# Tuning a nanobody against a bacterial toxin

The target is a toxin from Gammaproteobacteria.

Target sequence: MARYKLSELAEEDLRLISAKTIEKWGLSQAKKYVSLLHETMIQIATTPTLGRNRPELFETARSFPAQKHIVYYWQTEAGIEVARILHQRMDVLIAFE

Starting nanobody, numbered sequentially along the chain: QVQLQESGGGLVQAGDSLRLSCAASGRTFSFNYMGWFRQAPGKEREFVAASAEVNIYADSVKGRFTISRNNAKNTVYLQMNSLKPEDTAVYYCVATIMKRESGSNSFYFAIYWGQGTQVTVSS

Co-folded model of the target and the binder:
Amino acid sequence: MARYKLSELAEEDLRLISAKTIEKWGLSQAKKYVSLLHETMIQIATTPTLGRNRPELFETARSFPAQKHIVYYWQTEAGIEVARILHQRMDVLIAFE
Amino acid sequence: QVQLQESGGGLVQAGDSLRLSCAASGRTFSFNYMGWFRQAPGKEREFVAASAEVNIYADSVKGRFTISRNNAKNTVYLQMNSLKPEDTAVYYCVATIMKRESGSNSFYFAIYWGQGTQVTVSS
């Protein structure tokens, strides 16, 4: 059994994505978009090596694209923990400080 | 412990239809998500369709496949119409449960997979 966990920052990232999508395209589209992000997180929790190594962010970091966002995560014993979910055009080094 | 059992796979010709079923057994849960991934030989497992708050579909199956769910039976169905040879794959049922981490305000998603059912579409 695999699992994935959202960090507190990733939970906030997801709340902001949902809010912006509701504002721009409505509730039905936001539910679809968030469900597609969930699909990608299932995929990488099942096969964590799919993501590209990102050691410049932190030692165990990996990234994998999801829709218009990129999921930043690290592998755990049971699956993954999601560090951030950031828009693909965001400067990731600033977001990680 | 949750177990998922797929059924309904088989060999069909292009243009035919199939209906897959996936039944969950074990502890009775309200899954927040039940769906389907598929895997063709030599490829990575890919998303097909899911029933969550809304139904979602991969672009390659939109308009041909329909997902539905019977919550009383903990069963999800995939109606596959207008099948193509590129739909040939093992189809895996997937379900998730959101669980609270013990001693914490954190939560995680537990992911359960079925063993898969083969769908083969000949030209």

All structures and effects on binding here come from computational prediction rather than measurement.

## Step 1: I111V

The CDR3 substitution I111V is predicted to be neutral, so the starting design remains the reference. Valine keeps the backbone hydrogen bond to target A2 and the packing against A2 and I42, while trading contact with R3 for Y4. Elsewhere, binder T96 loses touch with target H38. One carbon less seems tolerable at this hydrophobic spot.

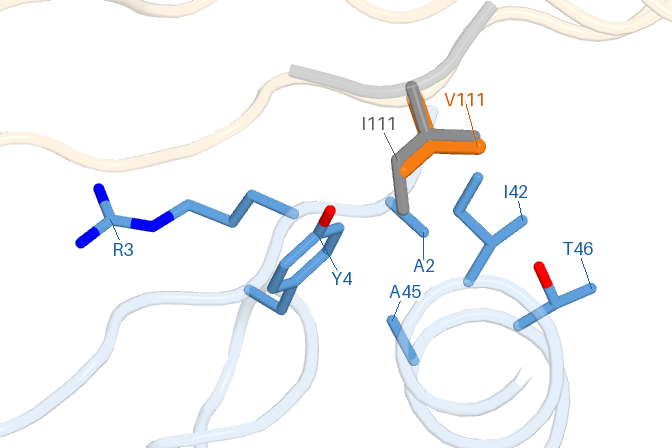
I111V near target A2, Y4 and I42, with the old side chain gray, the new one orange and target residues blue. Only one of the repeated predictions is pictured each time, with dashes for its possible hydrogen bonds; only those that persist from model to model count as bonds in the text.

## Step 2: Y33T + E101S + I111F

With Y33T + E101S + I111F, predicted binding is sharply reduced, and the model cannot place the nanobody reliably. In the reference, CDR1's Y33 rests against target H38, E39 and I42, while CDR3's E101 forms salt bridges with target R3 and K5. Losing that charge could hurt, as could crowding position 111 with a ring, but the effects cannot be separated.

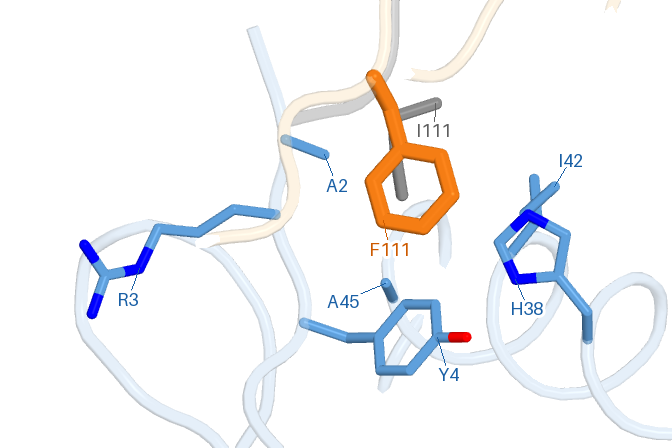
I111F overlaid on the reference pose, near target A2, Y4 and I42.

## Step 3: E101R + F109L + A110I

E101R + F109L + A110I, all in CDR3, is predicted to be strongly deleterious, leaving no trustworthy binding mode. Arginine would bring positive charge toward target R3 and K5. Leucine removes the ring that lay against target Y4 and H38, and isoleucine adds bulk beside target M1. Any of these might contribute.

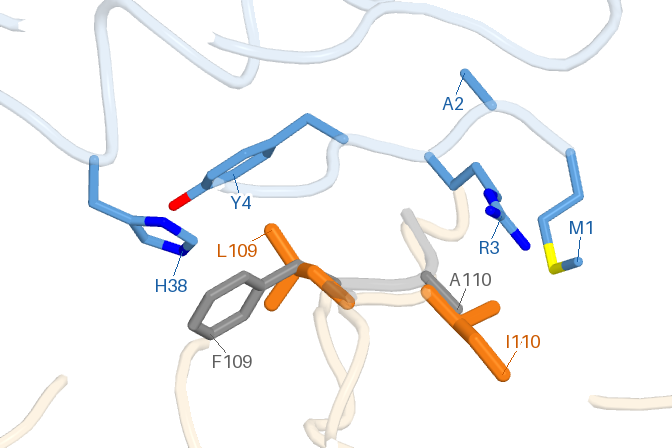
F109L and A110I overlaid on the reference pose, near target M1, R3, Y4 and H38.

## Step 4: A110D

A110D improves predicted binding and becomes the reference. Like alanine, the aspartate touches target M1, but it also forms a salt bridge with R3, which binder E101 gives up along with its packing on K5. Binder F107 gains backbone hydrogen bonds to target L6 and E11. A negative charge here plausibly helps seat CDR3 along the toxin's N-terminal strand.

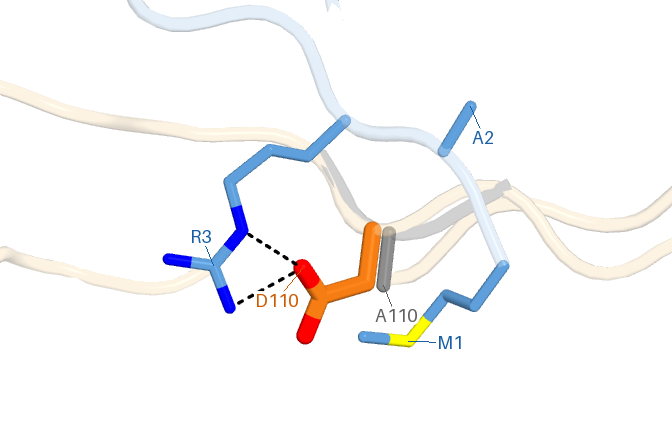
A110D beside target M1, A2 and R3.

## Step 5: Y33I + E53D + N105S

Predicted binding is greatly reduced by Y33I + E53D + N105S, and the nanobody docks differently. Binder position 33 moves from target H38 and I42 to S18 and A19. CDR2's position 53 leaves target K31 for a salt bridge with R15, uncomfortably close to the negative E12. Binder S105 hydrogen-bonds through the backbone to target H38. These contacts describe the new pose without revealing which substitution causes it.

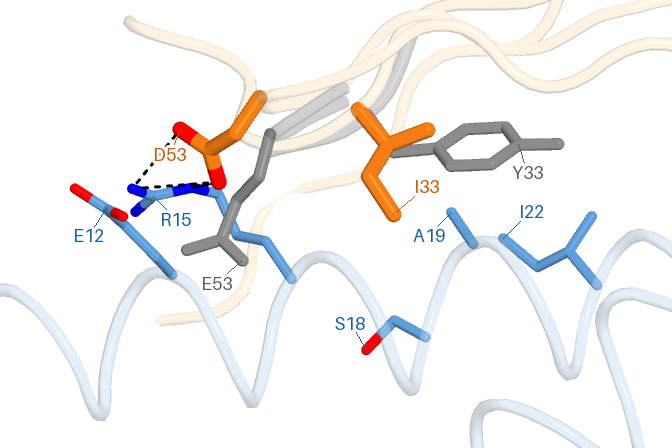
Y33I and E53D, with the old binder overlaid on the new pose, near target E12, R15, S18 and A19.

## Step 6: N105Y + Y108I + Y112S

The CDR3 combination N105Y + Y108I + Y112S is predicted to be highly deleterious, and no dependable pose emerges. It removes the tyrosines that cover target R3 and K5 (Y108) and M1 (Y112), and adds a ring where asparagine only grazed target E8 and E11. Aromatic faces suit long side chains like arginine and lysine, so the lost cover may matter.

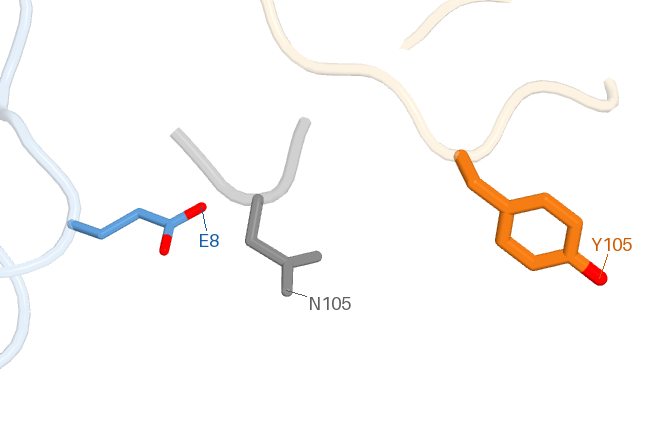
N105Y overlaid on the reference pose, near target E8.

## Step 7: A52S + S106T + F109Y

A52S + S106T + F109Y is predicted to be beneficial, and all three substitutions enter the reference. Binder T106 settles against target E8, which serine only brushed. Y109 keeps phenylalanine's backbone bond to target Y4 and its packing with Y4, L6 and H38, while CDR2's S52 remains barely in reach of target S35. Binder I111 gains contact with target Y4, and binder Y33 and T96 let go of H38. No single substitution can take the credit.

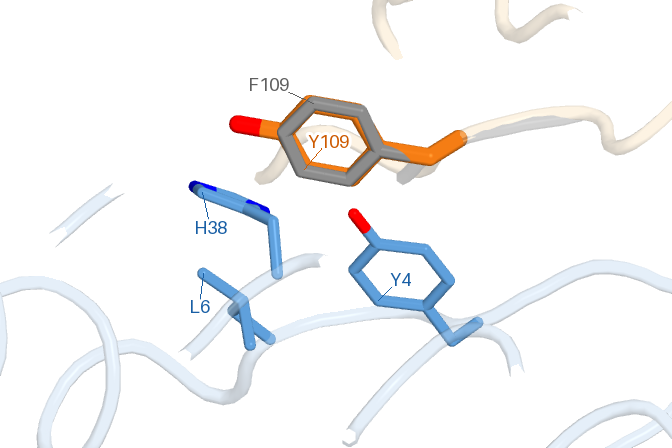
F109Y among target Y4, L6 and H38.

## Step 8: Y33I

On its own, Y33I improves predicted binding and is carried forward. Tyrosine packed against target I42, whereas isoleucine only skims H38 and E39, and framework F47 now reaches target L36. The smaller side chain may let the nanobody settle against this helix. Y33I was also part of step 5, a reminder that a losing combination says little about each member.

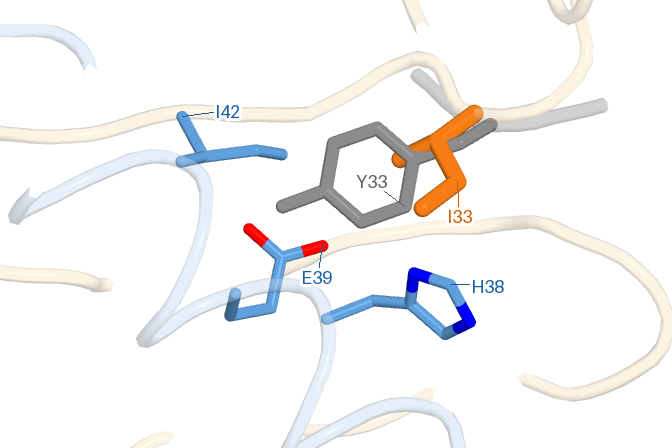
Y33I facing target H38, E39 and I42.

## Step 9: A50V + F107M + Y112Q

For A50V + F107M + Y112Q, predicted binding is much reduced and the pose changes. CDR2's position 50 moves from target E39 to A19. Binder M107 lies against target V34 and H38, without the earlier backbone bonds to L6 and E11, and Q112 finds no lasting partner where tyrosine touched target M1. The trigger for this rearrangement is unclear.

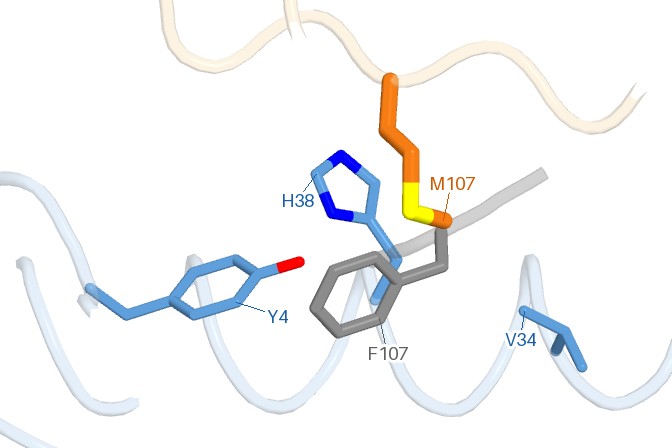
F107M, with the old binder overlaid on the new pose, near target Y4, V34 and H38.

## Step 10: I56D

I56D, in CDR2, is predicted to be severely deleterious. Isoleucine nestles against target K32, S35, L36 and E39. Aspartate instead turns up in a different pose, with a hydrogen bond to target Q88 and a salt bridge to R89. A carboxylate probably fits poorly between the greasy L36 and the negative E39.

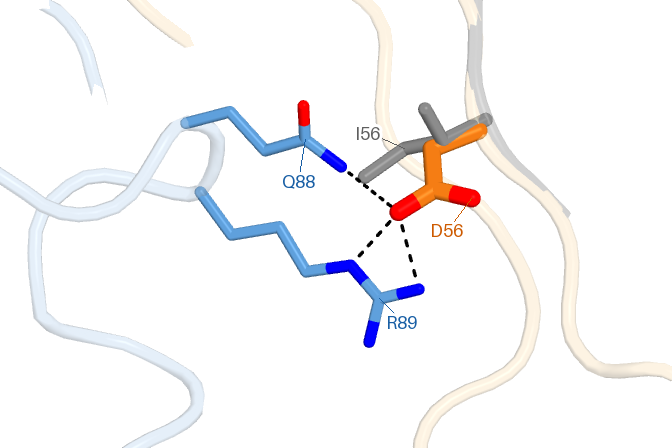
I56D, with the old binder overlaid on the new pose, near target Q88 and R89.

## Step 11: I56M

I56M strongly reduces predicted binding. Methionine still touches target S35 and L36 but loses K32 and E39. Since both side chains are hydrophobic, the result suggests that shape matters too: compact, branched isoleucine may fill this patch better than a flexible, linear chain.

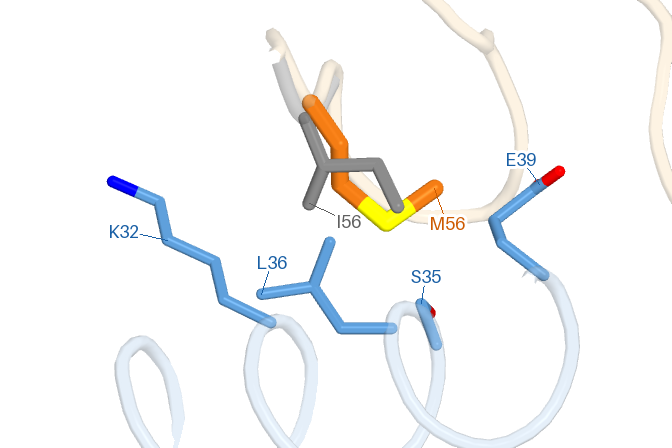
I56M against target K32, S35, L36 and E39.

## Step 12: E53W + I56N + Y109N

Together, E53W + I56N + Y109N are predicted to be deleterious. Binder W53 gives up a salt bridge to target K31, though it packs against K31 and V34 and hydrogen-bonds to S35 and the K31 backbone. N56 retains only target L36, which binder F47 no longer reaches. N109 keeps its hold on target Y4 but loses L6 and H38. Tryptophan's new contacts apparently cannot offset these losses.

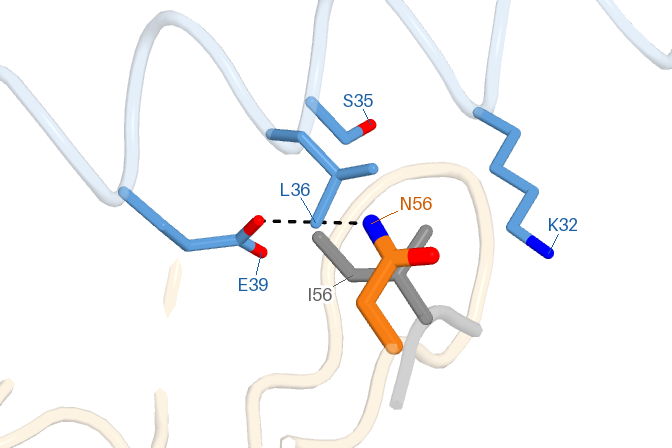
I56N near target K32, S35, L36 and E39.

## Step 13: N105D + Y108D + Y109W

Predicted binding is drastically reduced with N105D + Y108D + Y109W, and the placement becomes uncertain. D105 would sit near the like-charged target E11. D108 offers target R3 and K5 an opposite charge but takes away their aromatic cover, and W109 may be too large for the space among target Y4, L6 and H38. None of these explanations is tested separately.

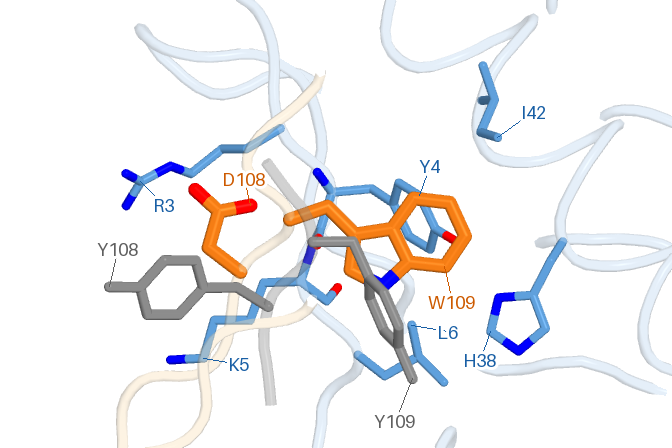
Y109W and Y108D overlaid on the reference pose, near target R3, Y4, K5, L6 and H38.

## Step 14: Y109E

Y109E is predicted to be very deleterious, with no convincing complex. Here the effect belongs to a single position. Tyrosine's ring sits against target Y4, L6 and H38, and glutamate would replace that broad surface with a charge in a largely nonpolar setting. This likely undermines the neighboring backbone pairing with Y4.

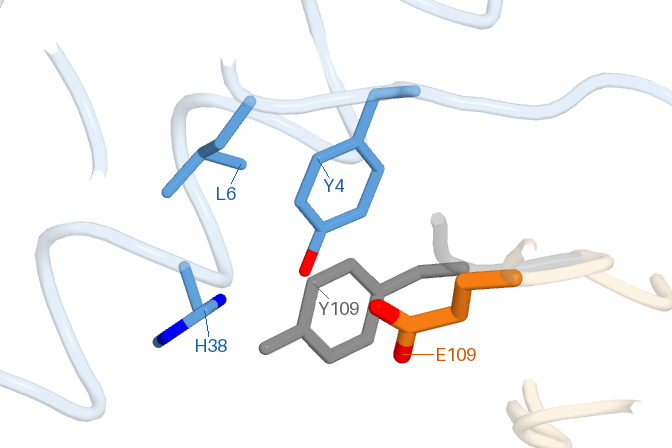
Y109E overlaid on the reference pose, near target Y4, L6 and H38.

## Step 15: D110M

D110M reduces predicted binding. The contact with target M1 and the salt bridge to R3 disappear, and the nanobody adopts another pose in which methionine has no consistent partner. Together with step 4, this suggests that the position benefits from a short, negative side chain.

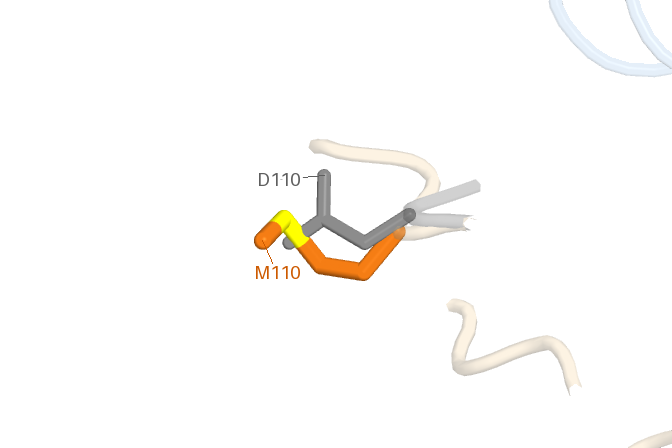
D110M, with the old binder overlaid on the new pose and no target residue close enough to draw.

## Step 16: T96I

T96I, at the base of CDR3, is predicted to be deleterious. Threonine touches target I42, while isoleucine ends up against L27 in a different docking arrangement. A greasier residue might seem a natural partner for I42, and the contacts do not explain the outcome, though the extra bulk may be hard to fit.

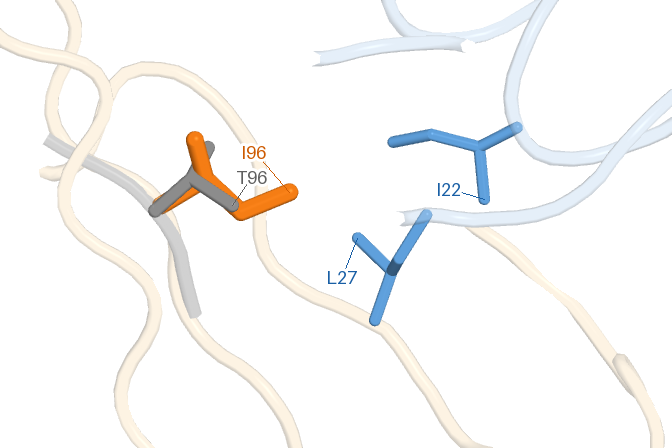
T96I, with the old binder overlaid on the new pose, near target I22 and L27.

## Step 17: S104T + F107R + I111V

With S104T + F107R + I111V, predicted binding is improved, and this variant becomes the reference. Binder R107 preserves the backbone bonds to target L6 and E11 and adds packing and a salt bridge with E11. T104 now grazes target E8, and V111 keeps target A2, Y4 and I42 while releasing R3. The gain comes despite binder K99 approaching the like-charged target R3. The new salt bridge is a plausible contributor, especially as I111V was neutral earlier, but F107R is never tested alone.

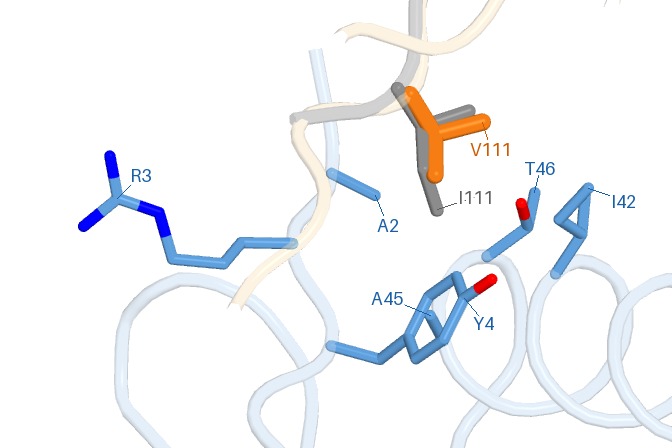
I111V beside target A2, R3, Y4 and I42.

## What this target wants

The best design comes from step 17 and carries Y33I + A52S + S104T + S106T + F107R + F109Y + A110D + I111V. Its modelled interface is confident, and its predicted binding is greatly improved over the start.

Final sequence: QVQLQESGGGLVQAGDSLRLSCAASGRTFSFNIMGWFRQAPGKEREFVAASSEVNIYADSVKGRFTISRNNAKNTVYLQMNSLKPEDTAVYYCVATIMKRESGTNTRYYDVYWGQGTQVTVSS

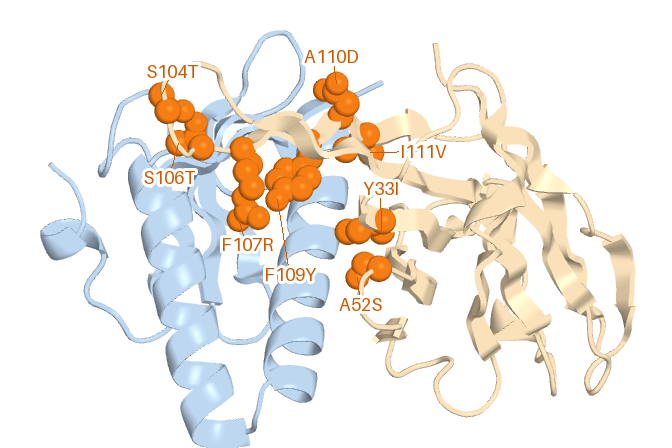
The final complex, with the target pale blue, the binder pale orange and side chains that differ from the start as orange spheres.

The predictions favor a CDR3 that runs along the toxin's N-terminal strand, with binder positions 107, 109 and 111 pairing through the backbone with target L6, Y4 and A2. Position 109 does well with phenylalanine or tyrosine, and 111 with isoleucine or valine. They also favor complementary charges, most clearly binder D110 against target R3. Binder E101 pairs with target K5 and R107 with E11, though neither is tested alone, nor are the tyrosines at 108 and 112.

On the neighboring helix, the predictions favor isoleucine at binder 56 against target L36, threonine at 96 against I42, and isoleucine over tyrosine at 33. Binder E53 pairs with target K31, while framework F37, F47 and W113 cover the stretch from target L36 to T46.

The predictions argue against aspartate or methionine at binder 56, glutamate at 109, methionine at 110 and isoleucine at 96. Matching shape and charge appears to count for more than simply adding hydrophobic bulk.